Scientist: The site on this lysin has a tyrosine on a loop, with a tryptophan and several arginines nearby. Here are the sequences.

Target: MMIFDHMTVHASATPPSLDIGADWIRAEHLKRGWSDIGYHFVIKRDGMLEPGRPLSRTGAHVYGHNRKNLGVCLVGGVDEDGNPENNFTEAQFEALRVFISDQCGIYGIPLNNIKGHRDWSPDLNADGKISPNEYIKACPCFDVQEWLRGL

Starting minibinder: GFRFNFNFKNLEDIEAFLREAREFFLKKYRKRGGEDLEAFEELFETFRRHMLEIFEEGDLDELRDAFMQFLEDYFAD

Modelled complex:
Amino acid sequence: MMIFDHMTVHASATPPSLDIGADWIRAEHLKRGWSDIGYHFVIKRDGMLEPGRPLSRTGAHVYGHNRKNLGVCLVGGVDEDGNPENNFTEAQFEALRVFISDQCGIYGIPLNNIKGHRDWSPDLNADGKISPNEYIKACPCFDVQEWLRGL
Amino acid sequence: GFRFNFNFKNLEDIEAFLREAREFFLKKYRKRGGEDLEAFEELFETFRRHMLEIFEEGDLDELRDAFMQFLEDYFAD
Repeated sequence: MMIFDHMTVHASATPPSLDIGADWIRAEHLKRGWSDIGYHFVIKRDGMLEPGRPLSRTGAHVYGHNRKNLGVCLVGGVDEDGNPENNFTEAQFEALRVFISDQCGIYGIPLNNIKGHRDWSPDLNADGKISPNEYIKACPCFDVQEWLRGL
Repeated sequence: GFRFNFNFKNLEDIEAFLREAREFFLKKYRKRGGEDLEAFEELFETFRRHMLEIFEEGDLDELRDAFMQFLEDYFAD
């Protein structure tokens, strides 16, 4: 049985007009040379929860912090021009709330250990020429802990 | 572009791969205007140790994923 002590929330960085799911993301990750979709779960724009990477495998969603870290991706997170934006649907936020409750019940994940991708990514800055891409600094385009407190 | 083969049978294989990877990442760093070799070497050594740790635990898919994730997150343009 896999043990998870963290959960990380991501956005797919796709505009609302590109309404995709786990199969689309898997194809993109395989194309980039990854072994499988990096996230364990995907929440589509209509709120549907889809499985991604098998729970038996370490995820590929937060460099340096993938072990014991359950990855969930909400489809969206940029506007039609590619700029970071909190544009997730009410259905997606409701699905995320239910998902977090279920997974914390299964694995005993403390609520303080539920983070957004941007809450992990240190700036690896060799004279400013090596740093996280701009999207990682924004992902998932809302403050996960703040959102959790407002539930 | 450059392609990496993640089919390592022993420590010598991955050490050779990581020497090649260093040259690949150094080239990308310099293309972005990087001039501080000491800062680059410190960053690469941290990455190298991380890759070796995963290799010692035996999951080559995890190693491949971590390598590609590092490349994508910090060196993709």

How do they meet?

Colleague: The binder's third helix lies along the target's Trp34, Ala60 and that tyrosine, Tyr63, while its first two helices reach the loop around the target's Ile130. All structures and binding effects here are computed predictions, not experimental findings.

Scientist: Rank E57Y, D65T and E72Y together against the starting design. Which binds more strongly?

Colleague: The start, by a wide predicted margin. The variant cannot be placed reliably. All three acids formed salt bridges with target arginines: Glu57 with Arg67, Asp65 with Arg53 and Arg57, and Glu72 with Arg32. Removing so much complementary charge probably hurts, though no single mutation can be blamed.

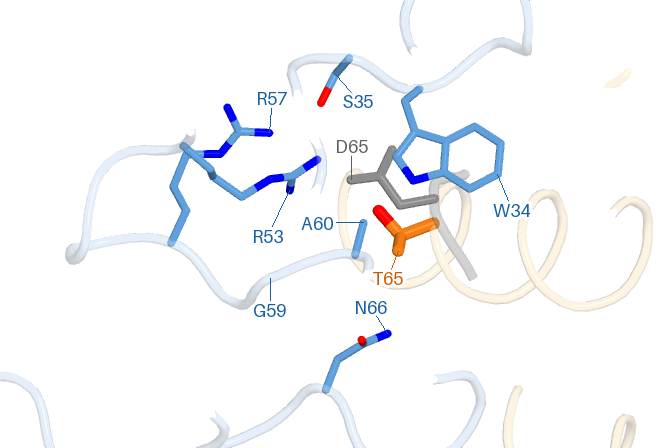
D65T near the target's Ser35, Arg53 and Arg57, with the old side chain gray, the new one orange and target residues blue. The close-ups each come from a single predicted structure, whose polar contacts are dashed; the text follows the consensus of the predictions, so the two can differ.

Scientist: Verdict on I54V, E57D and F70I?

Colleague: Predicted to be detrimental. Asp57 still pairs with the target's Arg67, which position 54 only grazes. Ile70 still meets the target's Tyr63, but the binder's His50 loses it. A branched side chain may support that ring less well than phenylalanine does.

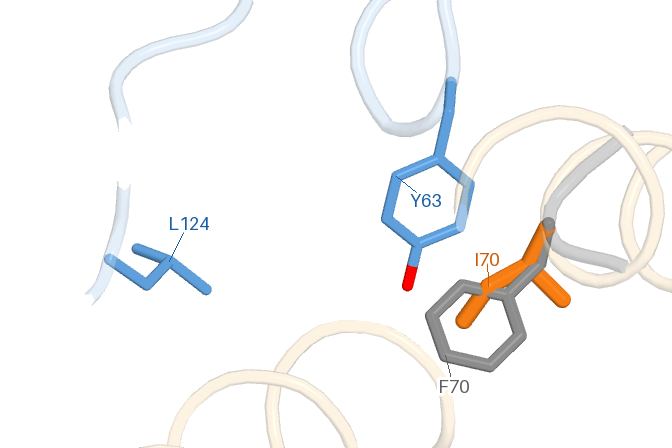
F70I with the target's Tyr63 and Leu124.

Scientist: Will E35Y, E57V and E62F let the binder engage the target more strongly?

Colleague: No, far less strongly in the prediction, with no dependable placement. Glu35 used its backbone to bond to the target's Asp127, while Glu57 and Glu62 both paired with the target's Arg67. Hydrophobic replacements cannot supply that charge, a plausible cause.

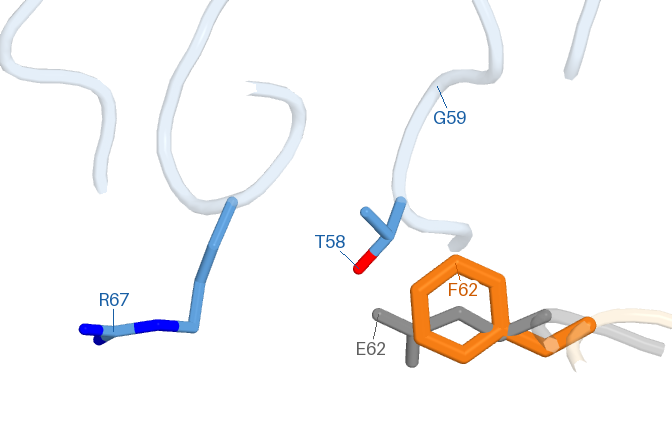
E62F with the target's Thr58, Gly59 and Arg67.

Scientist: How does R32W rank against the incumbent, still our starting design?

Colleague: They look equivalent in the model. The binder's Arg32, in the first helix, hydrogen-bonded to the backbone of the target's Lys129, and tryptophan finds no lasting partner. That bond seems dispensable, but the mutation is not kept.

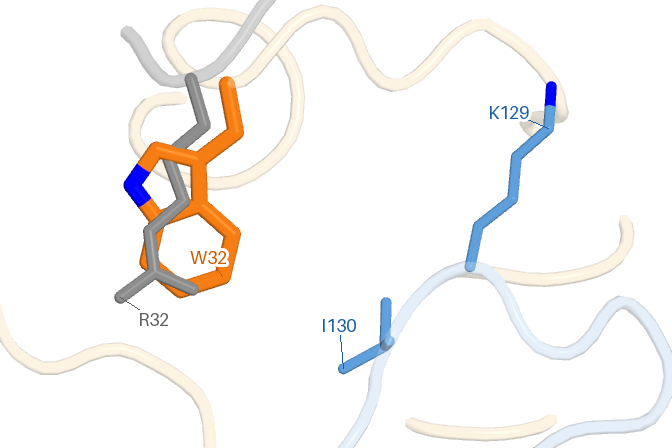
R32W with the target's Lys129 and Ile130.

Scientist: And the verdict on E72H?

Colleague: Beneficial, as predicted, so it becomes the incumbent. Glu72, late in the third helix, formed a salt bridge with the target's Arg32. Histidine instead hydrogen-bonds to that arginine's backbone and rests against both it and the target's Trp34, while its own backbone bonds to the target's Asn133. A compact polar ring apparently fits here better than a charge.

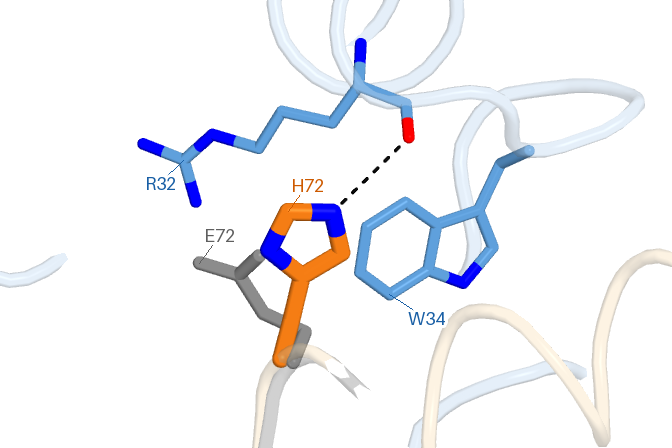
E72H with the target's Arg32 and Trp34.

Scientist: Does Q69Y let it engage more strongly?

Colleague: No, predicted binding is much weaker. Gln69, midway along the third helix, sits among the target's Trp34, Ala60 and Tyr63 and hydrogen-bonds to its Asn66. Tyrosine reaches further, bonding to the target's His117 and His61 backbone, but gives up Asn66. Extra contacts may not repay fitting a bulky ring where an amide belongs.

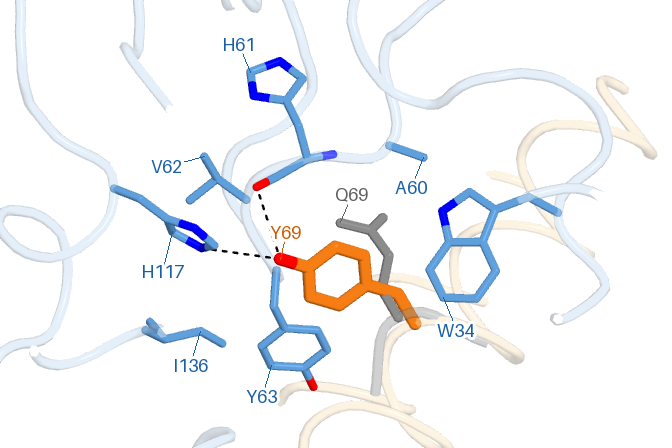
Q69Y among the target's Trp34, Ala60, His61, Tyr63 and His117.

Scientist: Rank R32Q, E42R and Q69N against the incumbent.

Colleague: The variant appears stronger in the model, and all three carry forward. Gln32 has no stable partner. In the second helix, Glu42 had none either, but arginine there pairs with the target's Asp127. Asn69 leaves the target's Trp34, keeps Asn66 and bonds to the backbone from His61 to Tyr63. Either the salt bridge or those bonds could explain the gain.

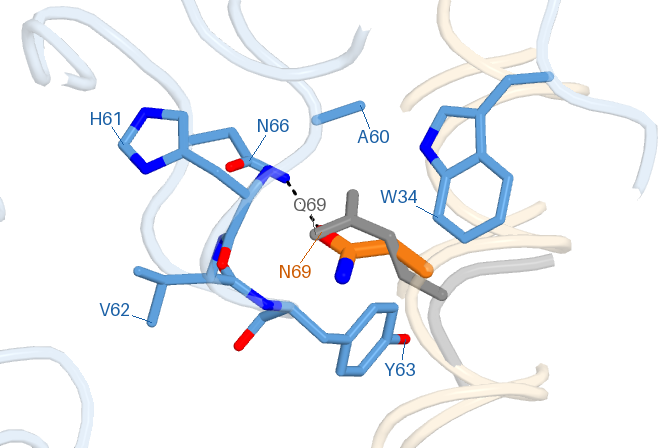
Q69N with the target's Trp34, Asn66 and residues Ala60 to Tyr63.

Scientist: What is the verdict on Y29Q, E57Y and A76P?

Colleague: Detrimental, the model says. Gln29 still touches the target's Ile130, and Pro76 settles against its Asn133. But Tyr57 cannot keep the salt bridge to the target's Arg67, and the binder's Arg42 loses its own. Weakened charge pairing at both ends may be responsible.

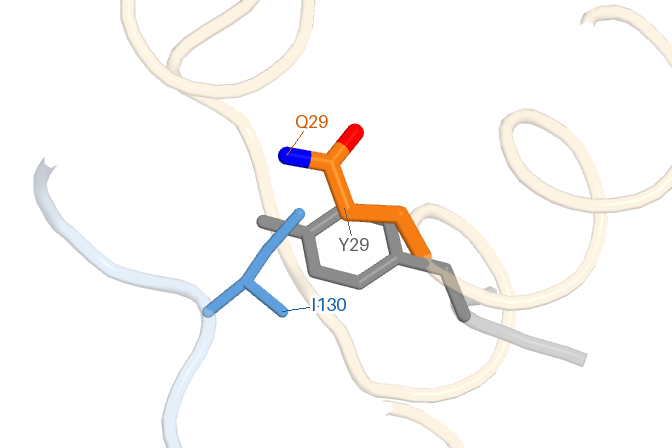
Y29Q beside the target's Ile130.

Scientist: Will Y29F, D65Y and Y74F strengthen engagement?

Colleague: No, it is predicted to weaken greatly, and no trustworthy complex emerges. Tyr29 lay against the target's Ile130, and Tyr74 bonded to the backbone of its Pro122. Asp65 held the target's Ser35, Arg53 and Arg57. I suspect the large neutral ring at 65 most, though it is not tested alone.

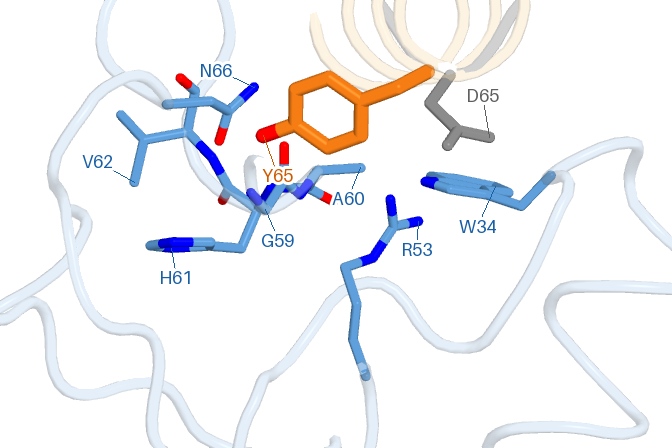
D65Y, laid onto the earlier design's pose, near the target's Trp34, Arg53 and Ala60.

Scientist: Which ranks higher, the incumbent or Y29F with E62D and F75V?

Colleague: The incumbent is expected to bind more strongly. Positions 29 and 75 keep similar contacts. The shorter Asp62 leaves the target's Thr58 and Arg67 for its Arg57, and the binder's Glu57 loses Arg67 too. Side-chain reach may matter even when charge is conserved.

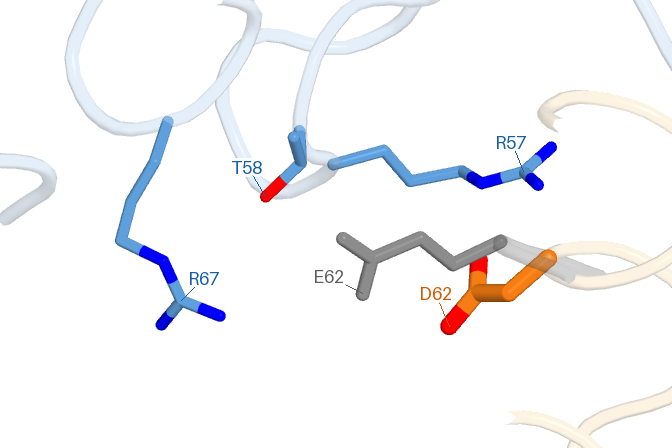
E62D with the target's Arg57, Thr58 and Arg67.

Scientist: Your verdict on R64E?

Colleague: Strongly detrimental in the prediction. Arg64, in the third helix, donated a hydrogen bond to the backbone of the target's Gly33 and leaned on its Ser35. Glutamate cannot donate that bond and hardly reaches the loop. It also adds negative charge beside the binder's Asp65, which may be why that residue fits less closely against Ser35.

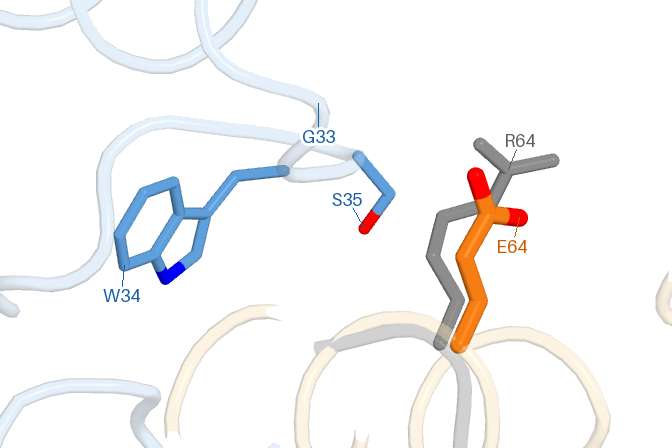
R64E with the target's Gly33, Trp34 and Ser35.

Scientist: Will F40M, E57H and M68F tighten the hold?

Colleague: No, the modelled strength is about the same, so the incumbent stays. Position 40 only brushes the target's Ile130 either way, and Phe68 covers its Gly33 and Trp34 as methionine did. His57 drops the salt bridge to the target's Arg67, suggesting that this pairing alone is not essential.

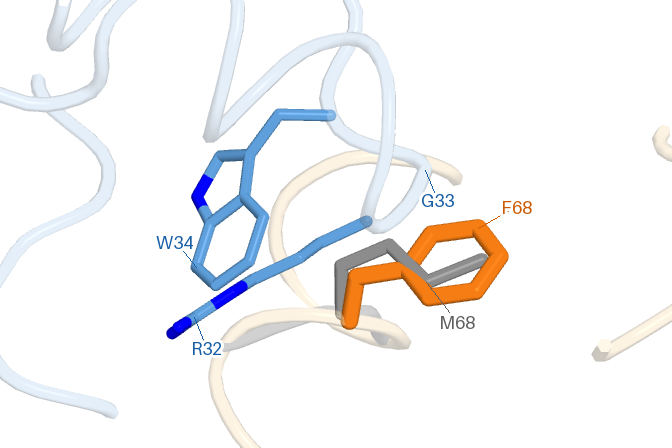
M68F with the target's Arg32, Gly33 and Trp34.

Scientist: Rank M51E against the incumbent.

Colleague: The incumbent is predicted to be far stronger. Met51, in the second helix, only skimmed the target's Tyr63. Glutamate hydrogen-bonds to it, yet the binder's Glu57 and Glu62 both lose the target's Arg67. Perhaps putting a charge in place of a hydrophobic side chain shifts the helices.

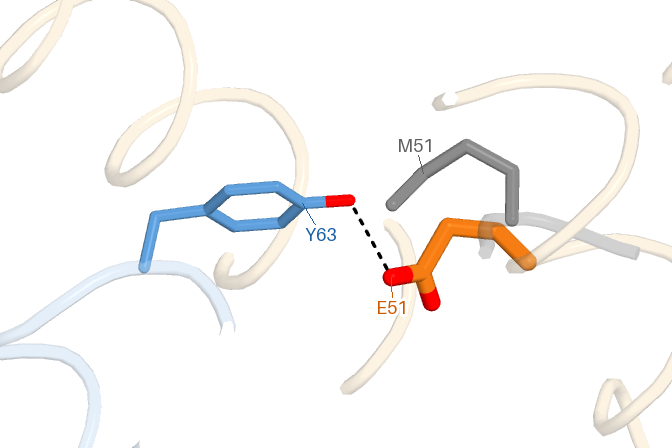
M51E beside the target's Tyr63.

Scientist: Verdict on E57T, M68Y and D73E?

Colleague: Neutral by prediction, and none is kept. Thr57 gives up the salt bridge to the target's Arg67. Tyr68 extends to the target's Arg32, and the longer Glu73 adds a bond to its His117, while the binder's Asn69 loses some backbone bonds. Gains and losses may cancel.

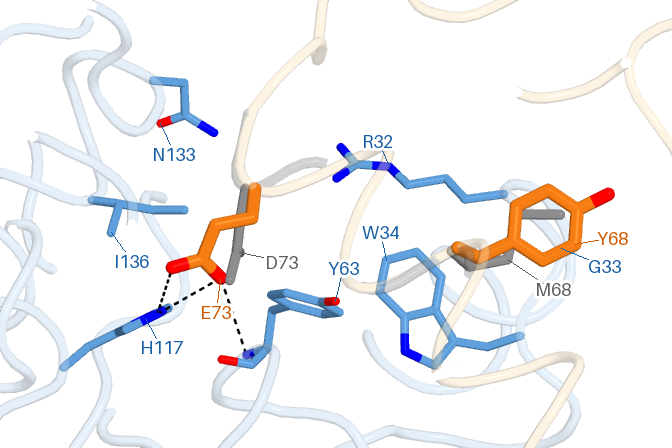
D73E and M68Y with the target's Arg32, Trp34, Tyr63, His117 and Ile136.

Scientist: Will T46N make it engage more strongly?

Colleague: No, about as strongly in the model, leaving the incumbent in place. Both side chains rest against the target's Leu124 from the second helix. The binder's His50 loses a hydrogen bond to the target's Tyr63, at no evident cost.

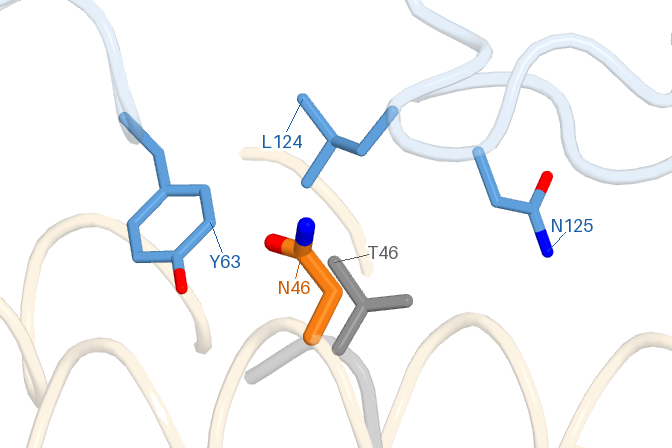
T46N with the target's Tyr63, Leu124 and Asn125.

Scientist: How do R3H, M68A and N69Q together compare with the incumbent?

Colleague: The variant is predicted to be stronger and takes over. Position 3 has no regular target contact either way. Ala68 still meets the target's Gly33 and Trp34, and the restored Gln69 trades backbone bonds for renewed contact with Trp34. The binder's Asp61 also regains a salt bridge to the target's Arg57. A smaller residue at 68 may let the helix seat better, but the credit belongs to the set.

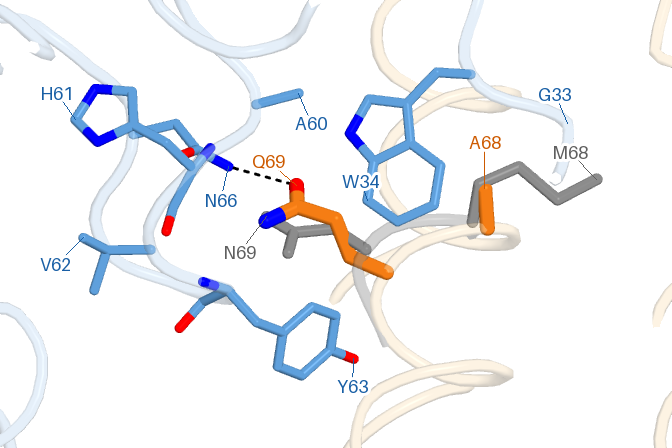
N69Q and M68A with the target's Gly33, Trp34, Ala60, Tyr63 and Asn66.

Scientist: And the verdict on I14L, H50R and Q69N?

Colleague: Computed to be detrimental. Position 14 stays off the interface. Arg50 largely loses histidine's contact with the target's Tyr63, and Asn69 again exchanges the target's Trp34 for backbone bonds. Since asparagine has also appeared in an improved design, the cost may come from position 50 or from the combination.

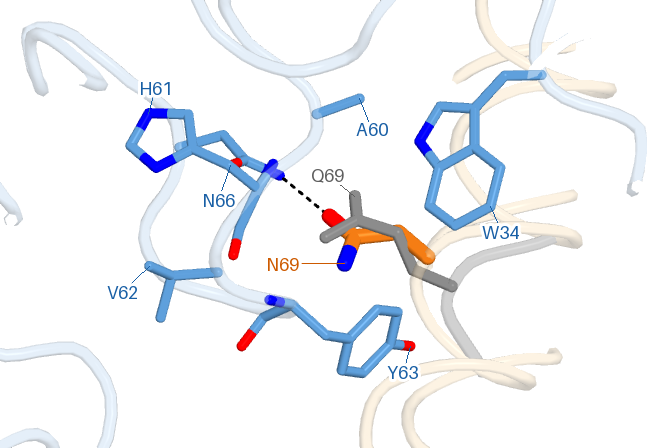
Q69N among the target's Trp34, His61, Tyr63 and Asn66.

Scientist: Do D36E, H50W and Y74I let it engage more strongly?

Colleague: No, the prediction is far weaker binding. Glu36 remains peripheral, and Trp50 spreads over the target's Tyr63 and Gly64. Tyr74 bonded to the backbone of the target's Pro122 and lay against its Ser131 and Pro132. Isoleucine abandons all that for Tyr63, so losing the long, hydroxyl-tipped ring is a likely contributor.

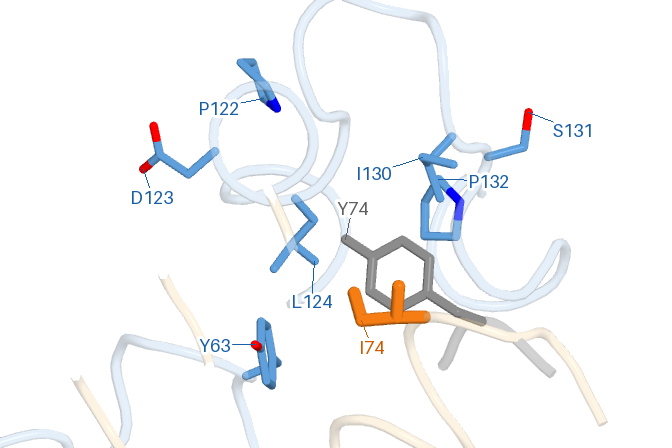
Y74I with the target's Tyr63, Pro122, Ser131 and Pro132.

Scientist: Rank F2L, R42E and A68M against the incumbent.

Colleague: The incumbent binds more strongly in the model. Leu2 loses phenylalanine's contact with the target's Gly33, and Met68 reaches nothing that alanine did not. Glu42 replaces the salt bridge to the target's Asp127 with like charges side by side, the most obvious liability.

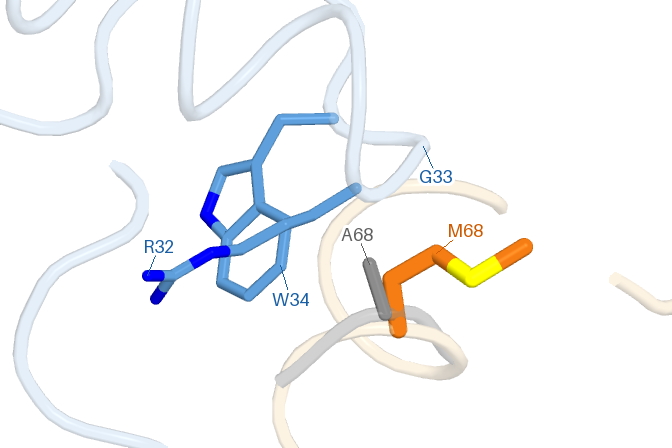
A68M with the target's Arg32, Gly33 and Trp34.

Scientist: Which design is best overall?

Colleague: The one from step 16, with a confidently modelled interface and far stronger predicted binding than the start. It carries R3H, R32Q, E42R, M68A and E72H.

Its sequence is: GFHFNFNFKNLEDIEAFLREAREFFLKKYRKQGGEDLEAFERLFETFRRHMLEIFEEGDLDELRDAFAQFLHDYFAD

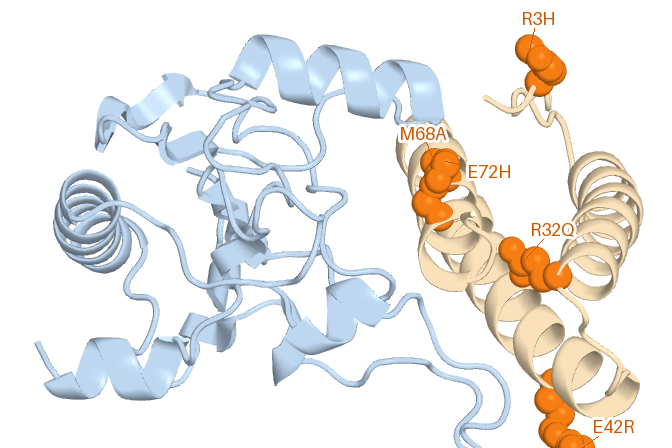
The whole final complex, with the target pale blue, the binder pale orange and side chains that differ from the start as orange spheres.

Scientist: So what does this target want from a binder?

Colleague: The predictions favor a third helix that carries most of the interface. It offers acids, notably Glu62 and Asp65, to the target's arginines, and keeps Arg64 by the target's Gly33 to Ser35. Around the target's Trp34 and Tyr63, it wants an amide at 69 and histidine at 72, with alanine sufficient at 68. The support for 64, 69 and 72 comes from single mutations.

Combined changes also point to Tyr74 reaching the target's Pro122, Phe70 and His50 against its Tyr63, and Arg42 opposite its Asp127. Binder positions 32 and 46 look more forgiving. The predictions argue against glutamate at 51 or 64, a bulky ring at 69, and removing several arginine-facing acids at once.